Binder design against a Type 12 methyltransferase

A tryptophan on a strand of the Type 12 methyltransferase from Rhizobiaceae marked this site, offering its ring for packing and its backbone for hydrogen bonds.

Target sequence: MSVAVVAHCYWSVDRKKRWMCVAERRGTGWIISAPEPVRDTADLIPRLRRRCETDGALVMGFDFPIGLPVAYGSASGLADFRAALRAFGSAPYAQWFDVAEHRDEISIHRPFYPMRPGGTQRQHLFDALNIEDGSDLLRRCERATAVCGDACMLFWTLGGNQVGKAAITGWREIIIPNLDDVVLWPFDGTLSELMKSGATIVAEPSLRRAF

Starting minibinder, 75 residues: GFSDFLLEVIAKLYDEASEAFQKLMSDDDDDDDDDDDDDDDEMHKAMALFRLIFLLFLQGVTGTPKNVRFKPFPR

Predicted starting complex, target first:
């Protein structure tokens, strides 16, 4: 009753490699479509809203990071994640999404590094952000547990650590353009609370957390 | 424990299925699906695996979804 559509988008920086699974509530049951391409992100939310049989919630999961490391939030003075998203892209955070190429470009206002391989080290990032231990740049959900090791660091963008570049595209294409129309789990409330309002909910589900 | 091991296996399957499916959904050149039944089977296996993983997400959101039906895969 309270949820009309559940979707999970398997995200990539490459627009051609984005696809999703969608479940639609129909009567008392659920219909799950075959995996399908995400296509144009500008109309993704309207397309998914049109698949809602009722005025219930639309839940959209993404596998790009949604959130900031605690140490970065403290150092930057950004009070909450939604406020941060509104600030990014304007002074003093005008270059926030521009991945730094050289170590002297890294700052609290431009924290993603590096743009490409060659002479780059994680220590460059730690030094520039005045962080003693790299684990301080992990979000809480990325820290090691008894089940698995540390996840990839958001701001380290080299090699197999592409999660930051995925976040840049996901935030810029999905979240920021729709900030007035979406709620962000868990920043805006519990999933139960958000579903009751018929909201469009954006979440980063993580298999690293227990089910 | 056993549930820790199972969660690790599921996470690895999720990563593998995501990579395989992105490759299959890639638009660089679709000629490799014209004449080979094995390619169709692998695509359908990848899709089935992603649906299984998606069901875990659906269960997390809805609790215990009831009367679940699947639309057929495209040909």
């Amino acid at each position: 009753m309270s949820v009309a559509v559940v979707a999970h988008c398997y995200w990539s920086v490459d627009r051609k490699k984005r696809w999703m699974c969608v479940a639609e509530r129909r009567g008392t049951g659920w219909i799950i479509s075959a995996p399908e391409p995400v296509r144009d992100t500008a109309d993704l939310i309207p397309r998914l809203r049109r698949r809602c049989e009722t005025d219930g919630a639309l839940v959209m999961g993404f596998d790009f990071p949604i959130g900031l490391p605690v140490a970065y939030g403290s150092a930057s003075g950004l009070a909450d994640f939604r406020a941060a998203l509104r600030a990014f892209g304007s002074a003093p955070y005008a270059q926030w999404f521009d991945v730094a190429e050289h170590r002297d470009e890294i700052s609290i206002h431009r924290p993603f590094y590096p743009m490409r391989p060659g002479g780059t080290q994680r220590q460059h990032l730690f030094d520039a952000l005045n962080i003693e231990d790299g684990s301080d740049l992990l979000r809480r959900c990325e820290r090691a547990t008894a089940v698995c090791g540390d996840a990839c660091m958001l701001f380290w963008t080299l090699g197999g650590n592409q999660v930051g570049k995925a976040a840049i595209t996901g935030w810029r294409e999905i979240i920021i353009p729709n900030l007035d129309d979406v709620v962000l789990w868990p920043f805006d409330g519990t999933l139960s609370e958000l579903m009751k309002s018929g909201a469009t909910i954006v979440a980063e589900p993580s298999l690293r957390r227990a089910f | 424990g056993f549930s820790d091991f199972l969660l690790e296996v599921i996470a690895k399957l999720y990563d593998e299925a995501s990579e395989a499916f992105q490759k299959l959904m890639s638009d660089d050149d679709d000629d490799d699906d014209d004449d080979d039944d094995d390619d169709d089977d692998e695509m359908h296996k990848a899709m089935a695996l992603f649906r299984l993983i998606f069901l875990l997400f659906l269960q997390g959101v809805t609790g215990t979804p009831k009367n679940v039906r699947f639309k057929p895969f495209p040909r």

That tryptophan, Trp30, and the target's Ile32 paired with a short binder strand. The binder's third helix lay across the target's strands, and its first helix reached target Trp19 and Leu207. All structures and changes in binding described here were computed from modelled interfaces, and none was measured. Edited positions always belong to the binder.

Variant 1 put lysine in place of Arg51, which grazed target Ile32 through Pro35 from the third helix, and glutamine in place of Arg69, whose backbone paired with target Trp30 and Ile32. It ranked worse than the starting design, which remained the current lead. Lys51 packed against target Pro35 and the pairing survived, but the binder shifted. Neither edit could be blamed alone.

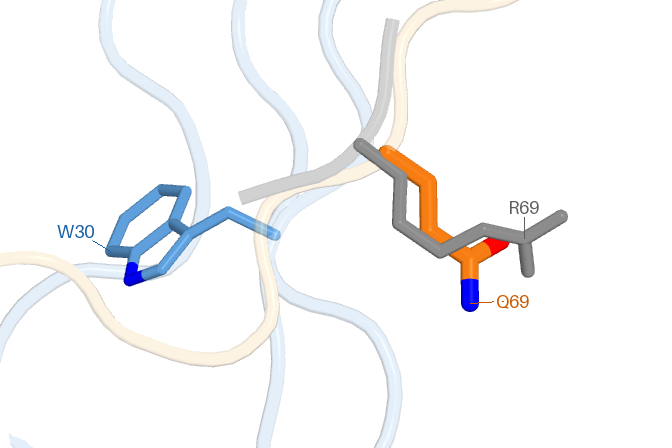
Glutamine (orange) in place of Arg69 (gray), with target Trp30 (blue). Only one of the repeated predictions is pictured each time, with dashes for its possible hydrogen bonds; only those that persist from model to model count as bonds in the text.

Variant 2 had leucine in place of Phe50 and glutamate in place of Thr62, both in the third helix. Phe50 had rested on target Tyr10 and Trp19, and Thr62 on target Trp30. The variant ranked better and became the current lead. Leu50 kept both aromatic partners and added target Pro35, while Glu62 stayed against Trp30 and formed a salt bridge with target Arg25. Elsewhere, binder Leu7, Tyr14 and Phe57 gained packing. The charge pair, leucine's fit or both may have helped.

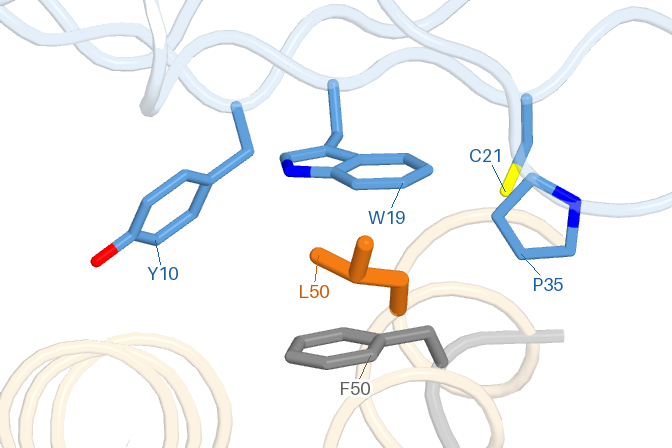
Leucine in place of Phe50, with target Tyr10, Trp19, Cys21 and Pro35.

Variant 3 carried glutamate in place of Asp15, a first-helix residue that brushed target Ala210, and glycine in place of Arg51, lightly touching target Cys21 and Ser33 through Pro35. It was predicted to bind more weakly. The binder sat differently, with both new residues making only faint contact. Glycine's flexibility may have loosened the third helix.

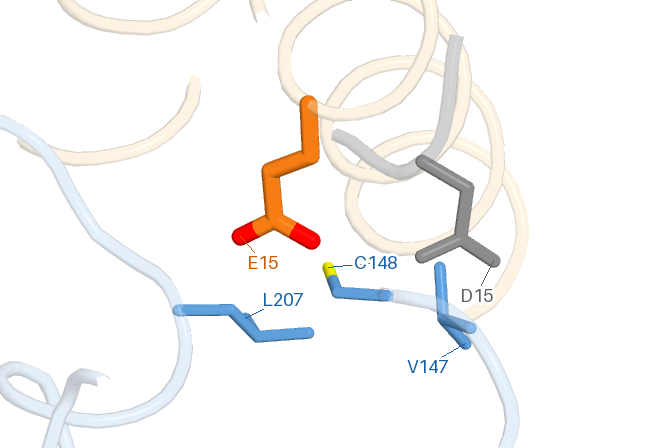
Glutamate in place of Asp15, with the old binder overlaid on the new pose beside target Val147, Cys148 and Leu207.

Variant 4 restored phenylalanine in place of Leu50, which lay against target Tyr10, Trp19 and Pro35, and put threonine in place of Ile53, at the fringe of target His8. It ranked far worse. Both new residues hydrogen-bonded to target Tyr10, Phe50 through its backbone, but position 50 lost Trp19 and Pro35, and binder Leu7 left target Pro205. The new bonds apparently did not repay the lost nonpolar packing.

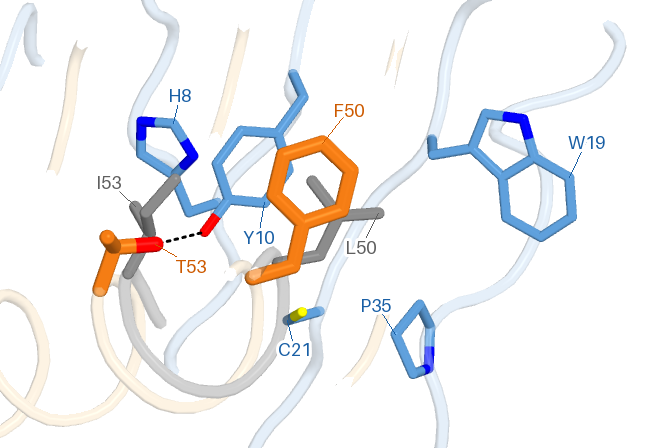
Phenylalanine in place of Leu50 and threonine in place of Ile53, with target His8, Tyr10, Trp19, Cys21 and Pro35.

Variant 5 combined isoleucine in place of Ala11, which skimmed target Leu207 and Arg208, with glutamate in place of Lys71, a loop residue lying on target Ile31 and backbone-bonded to Ile32. Predicted binding was far weaker. The binder could not be placed reliably, so no contacts showed whether added bulk or reversed charge was responsible.

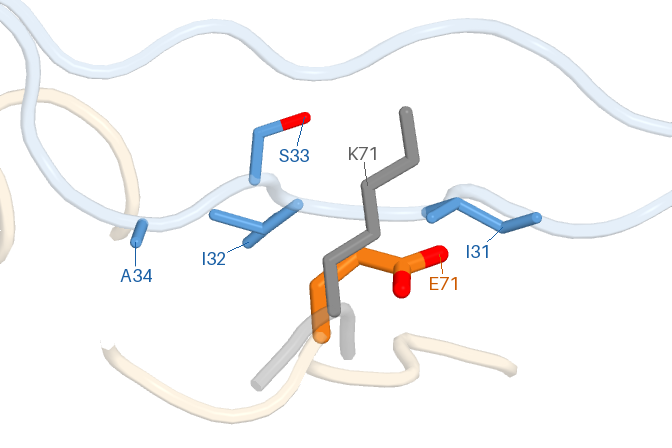
Glutamate in place of Lys71, with target Ile31, Ile32, Ser33 and Ala34.

Variant 6 edited the strand, with methionine in place of Arg69, the backbone partner of target Trp30 and Ile32, and tryptophan in place of Phe70, which covered Ile32. It ranked worse. Both positions kept their contacts, and binder Glu62 even gained target Val3, so the contacts left the decline unexplained.

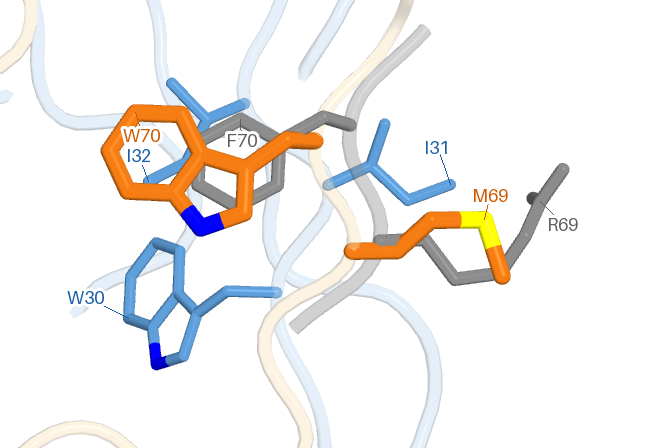
Methionine in place of Arg69 and tryptophan in place of Phe70, with target Trp30, Ile31 and Ile32.

Variant 7 had glutamine in place of Arg51, loosely adjoining target Cys21 and the Pro35 loop, and glutamate in place of Lys71, the partner of target Ile31 and Ile32. The pair ranked far worse. The binder adopted another pose, with Gln51 against target His8, although Glu71 retained the lysine's contacts. Two large declines now shared Glu71, suggesting that an acid was unwelcome there, though neither isolated it.

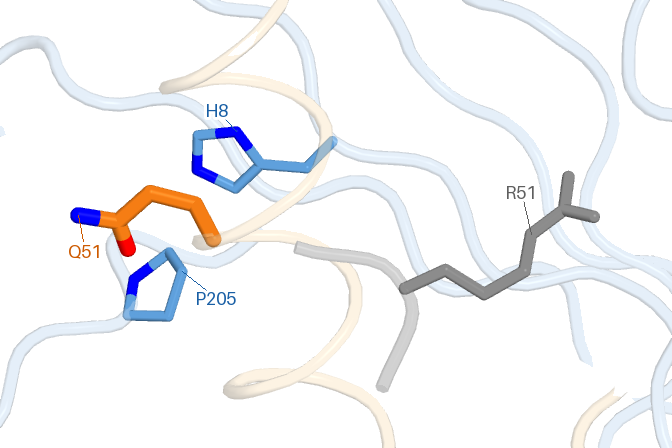
Glutamine in place of Arg51, with the old binder overlaid on the new pose beside target His8 and Pro205.

Variant 8 put aspartate in place of Phe57 and phenylalanine in place of Lys71. From the third helix, Phe57 had nestled among target Val6, His8, Val59, Gly61 and Pro205, while Lys71 met target Ile31 and Ile32. The variant was predicted to bind far more weakly. No dependable pose emerged. Burying a carboxylate in that largely nonpolar patch would probably be costly, though losing Lys71 may also have mattered.

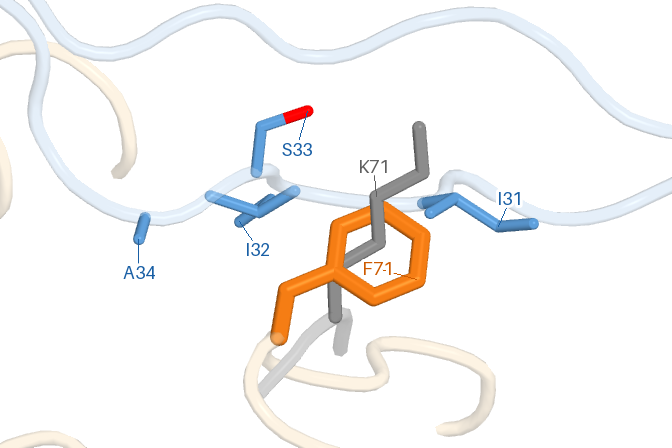
Phenylalanine in place of Lys71, with target Ile31, Ile32, Ser33 and Ala34.

Variant 9 used aspartate in place of Leu7, which leaned from the first helix onto target Pro205 and Leu207, and serine in place of Glu62, the partner of target Arg25 and Trp30. It ranked far worse, and the binder's position became uncertain. Aspartate suits nonpolar neighbours poorly and serine cannot form a salt bridge, so either edit could have contributed.

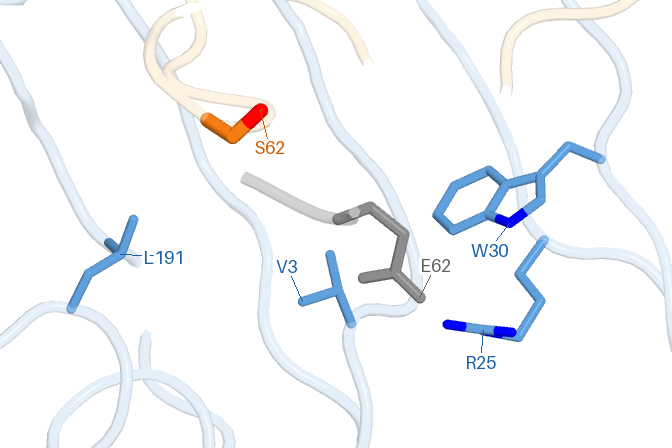
Serine in place of Glu62, with the variant overlaid on the earlier pose beside target Val3, Arg25, Trp30 and Leu191.

Variant 10 placed tyrosine in place of Met47, a third-helix contact for target Trp19 and Pro35, and valine in place of Glu62, which engaged target Arg25 and Trp30. Predicted binding fell sharply. In a changed pose, Tyr47 met target Tyr10 instead, and Val62 kept Trp30 without the salt bridge. This fitted a useful role for Glu62, although a rigid ring at position 47 might itself have displaced the helix.

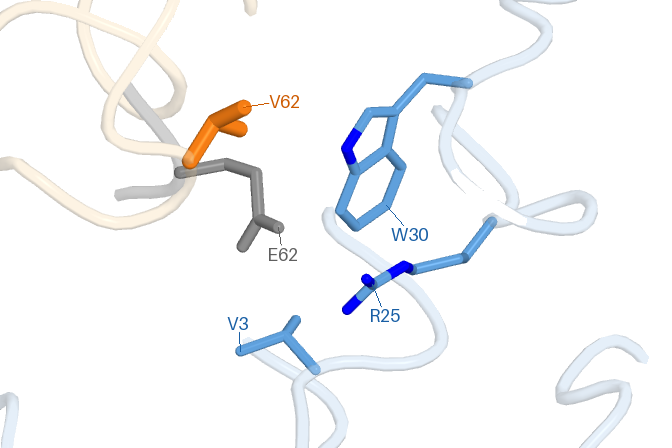
Valine in place of Glu62, with target Val3, Arg25 and Trp30.

Variant 11 had methionine in place of Phe21, which spanned target Tyr10 and Trp19 from the first helix, and lysine in place of Arg51, grazing target Cys21 and the Pro35 loop. It ranked far worse. Met21 held only Tyr10, Lys51 scarcely reached Cys21, and binder Leu7 and Phe57 lost target Pro205 and Val59, respectively. The phenyl ring may have braced the first helix, but Lys51 had also appeared in an earlier decline.

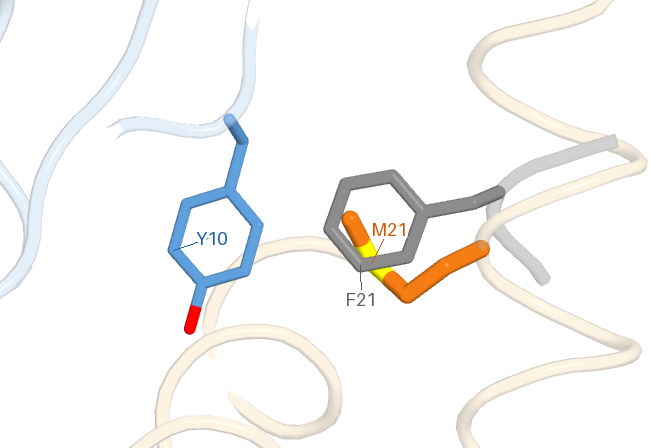
Methionine in place of Phe21, with the old binder overlaid on the new pose beside target Tyr10.

Variant 12 joined isoleucine in place of Ala11, near target Leu207 and Arg208, with aspartate in place of Phe54. That third-helix ring had covered target Val6 through His8, Cys21 through Ala23, and Ile32. The variant ranked worse. The binder settled differently, with Asp54 against target Leu207 and Ile11 lacking a consistent partner. The mostly nonpolar strand surface plausibly disfavored a buried charge.

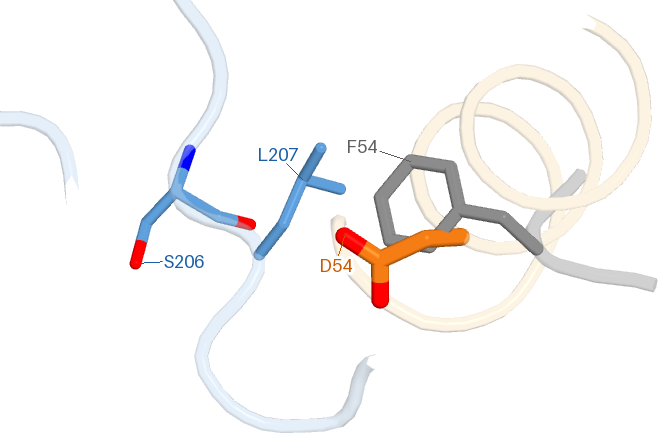
Aspartate in place of Phe54, with the old binder overlaid on the new pose beside target Ser206 and Leu207.

Variant 13 changed the loops flanking the binder's strand, with arginine in place of Pro65, which sat on target Trp30, and isoleucine in place of Pro72, which brushed target Ala34. It was predicted to bind far more weakly and gave no trustworthy pose. Prolines restrict the backbone, so one or both may have held the strand ready to pair.

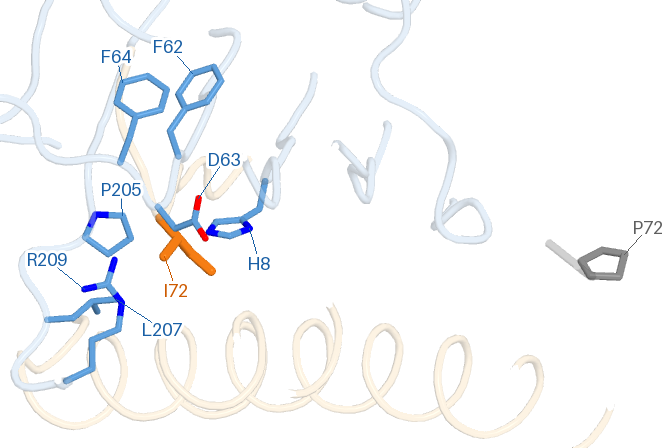
Isoleucine in place of Pro72, with the variant overlaid on the earlier pose and target His8, Phe62, Asp63, Phe64, Pro205, Leu207 and Arg209 drawn.

Variant 14 carried glutamine in place of Arg51, still skimming target Cys21 and the Pro35 loop, and methionine in place of Phe70, which lay on target Ile32. It ranked better, and both edits entered the current lead. Gln51 packed against Pro35 and Met70 kept Ile32. Binder Tyr14 gained target Ser206, while Lys71 and Phe73 lost packing on target Ile31 and Ala34. Glutamine may have fitted beside the loop better than arginine, though Met70 could share the credit. The result cast further suspicion on Glu71 in variant 7.

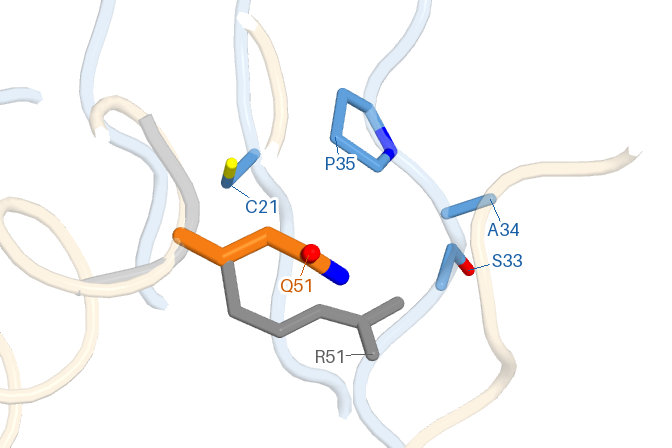
Glutamine in place of Arg51, with target Cys21, Ser33, Ala34 and Pro35.

Variant 15 put aspartate in place of Leu52, which had no lasting target contact, and glycine in place of Phe54, the ring spread across the target's strands. It was predicted to bind more tightly and became the current lead. Asp52 found no steady partner, and Gly54 merely grazed target His8, Cys21 and Ile32. However, binder Leu50 gained a backbone hydrogen bond to target His8, Tyr14 reached target Tyr10, and Leu7 traded target Pro205 for Leu207. Removing the ring without adding a charge there may have let the helices settle closer, although the two edits were not separated.

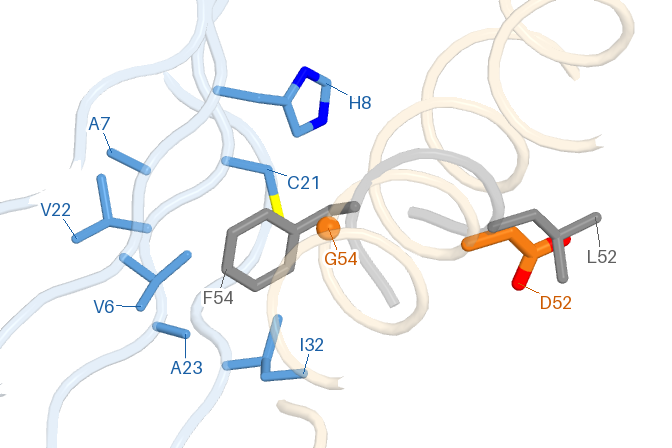
Glycine in place of Phe54 and aspartate in place of Leu52, with target Val6, Ala7, His8, Cys21, Val22, Ala23 and Ile32.

Variant 16 had arginine in place of Lys23, a first-helix residue without a regular target partner, and lysine in place of Arg69, paired with target Trp30 and Ile32. It ranked worse. Charges and contacts were preserved, leaving no evident cause. Every variant that replaced Arg69 had declined, but always alongside another edit.

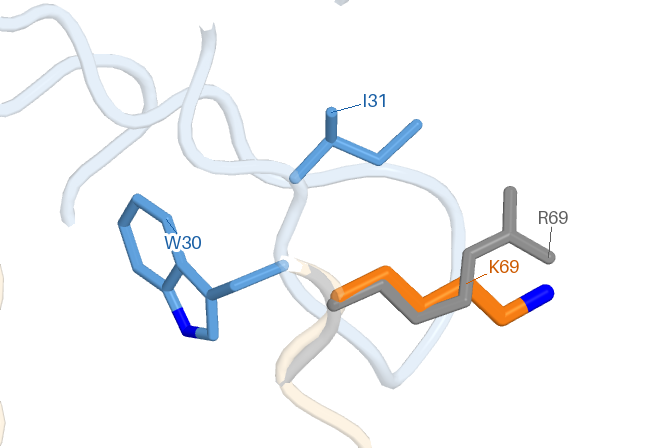
Lysine in place of Arg69, with target Trp30 and Ile31.

The best design overall was variant 15, which ranked far better than the start and had a confidently predicted interface. It carried forward Leu50, Gln51, Asp52, Gly54, Glu62 and Met70.

Final sequence: GFSDFLLEVIAKLYDEASEAFQKLMSDDDDDDDDDDDDDDDEMHKAMALLQDIGLLFLQGVEGTPKNVRMKPFPR

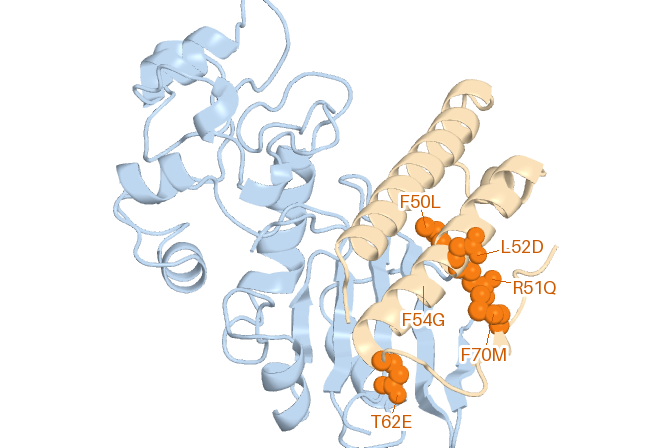
The final complex, with the target pale blue, the binder pale orange and side chains that differ from the start as orange spheres.

The predictions favored a largely nonpolar face on the third helix: Met47 and Leu50 against target Trp19 and Pro35, and Phe57, Leu58 and Val61 around target Val6. Polar side chains suited its edges, where Glu62 paired with target Arg25 and Gln51 hydrogen-bonded to the backbone of target Ile32 and Ser33. Position 54 accepted glycine, so extensive contacts did not make a residue indispensable.

On the first helix, the favored design kept aliphatic Leu7 on target Leu207, aromatic Phe21 on target Tyr10 and Trp19, and Tyr14 hydrogen-bonded to target His8. Binder Asn67, Arg69 and Lys71 made backbone bonds along target Trp30 through Ala34, with nonpolar Val68 and Met70 covering Ile32.

The predictions disfavored acids at binder positions 7, 54, 57 and 71, glycine or lysine at 51, and variants that gave up Phe21, Glu62, Arg69 or the prolines flanking the strand. Because edits always came in pairs, each of these preferences remained an inference.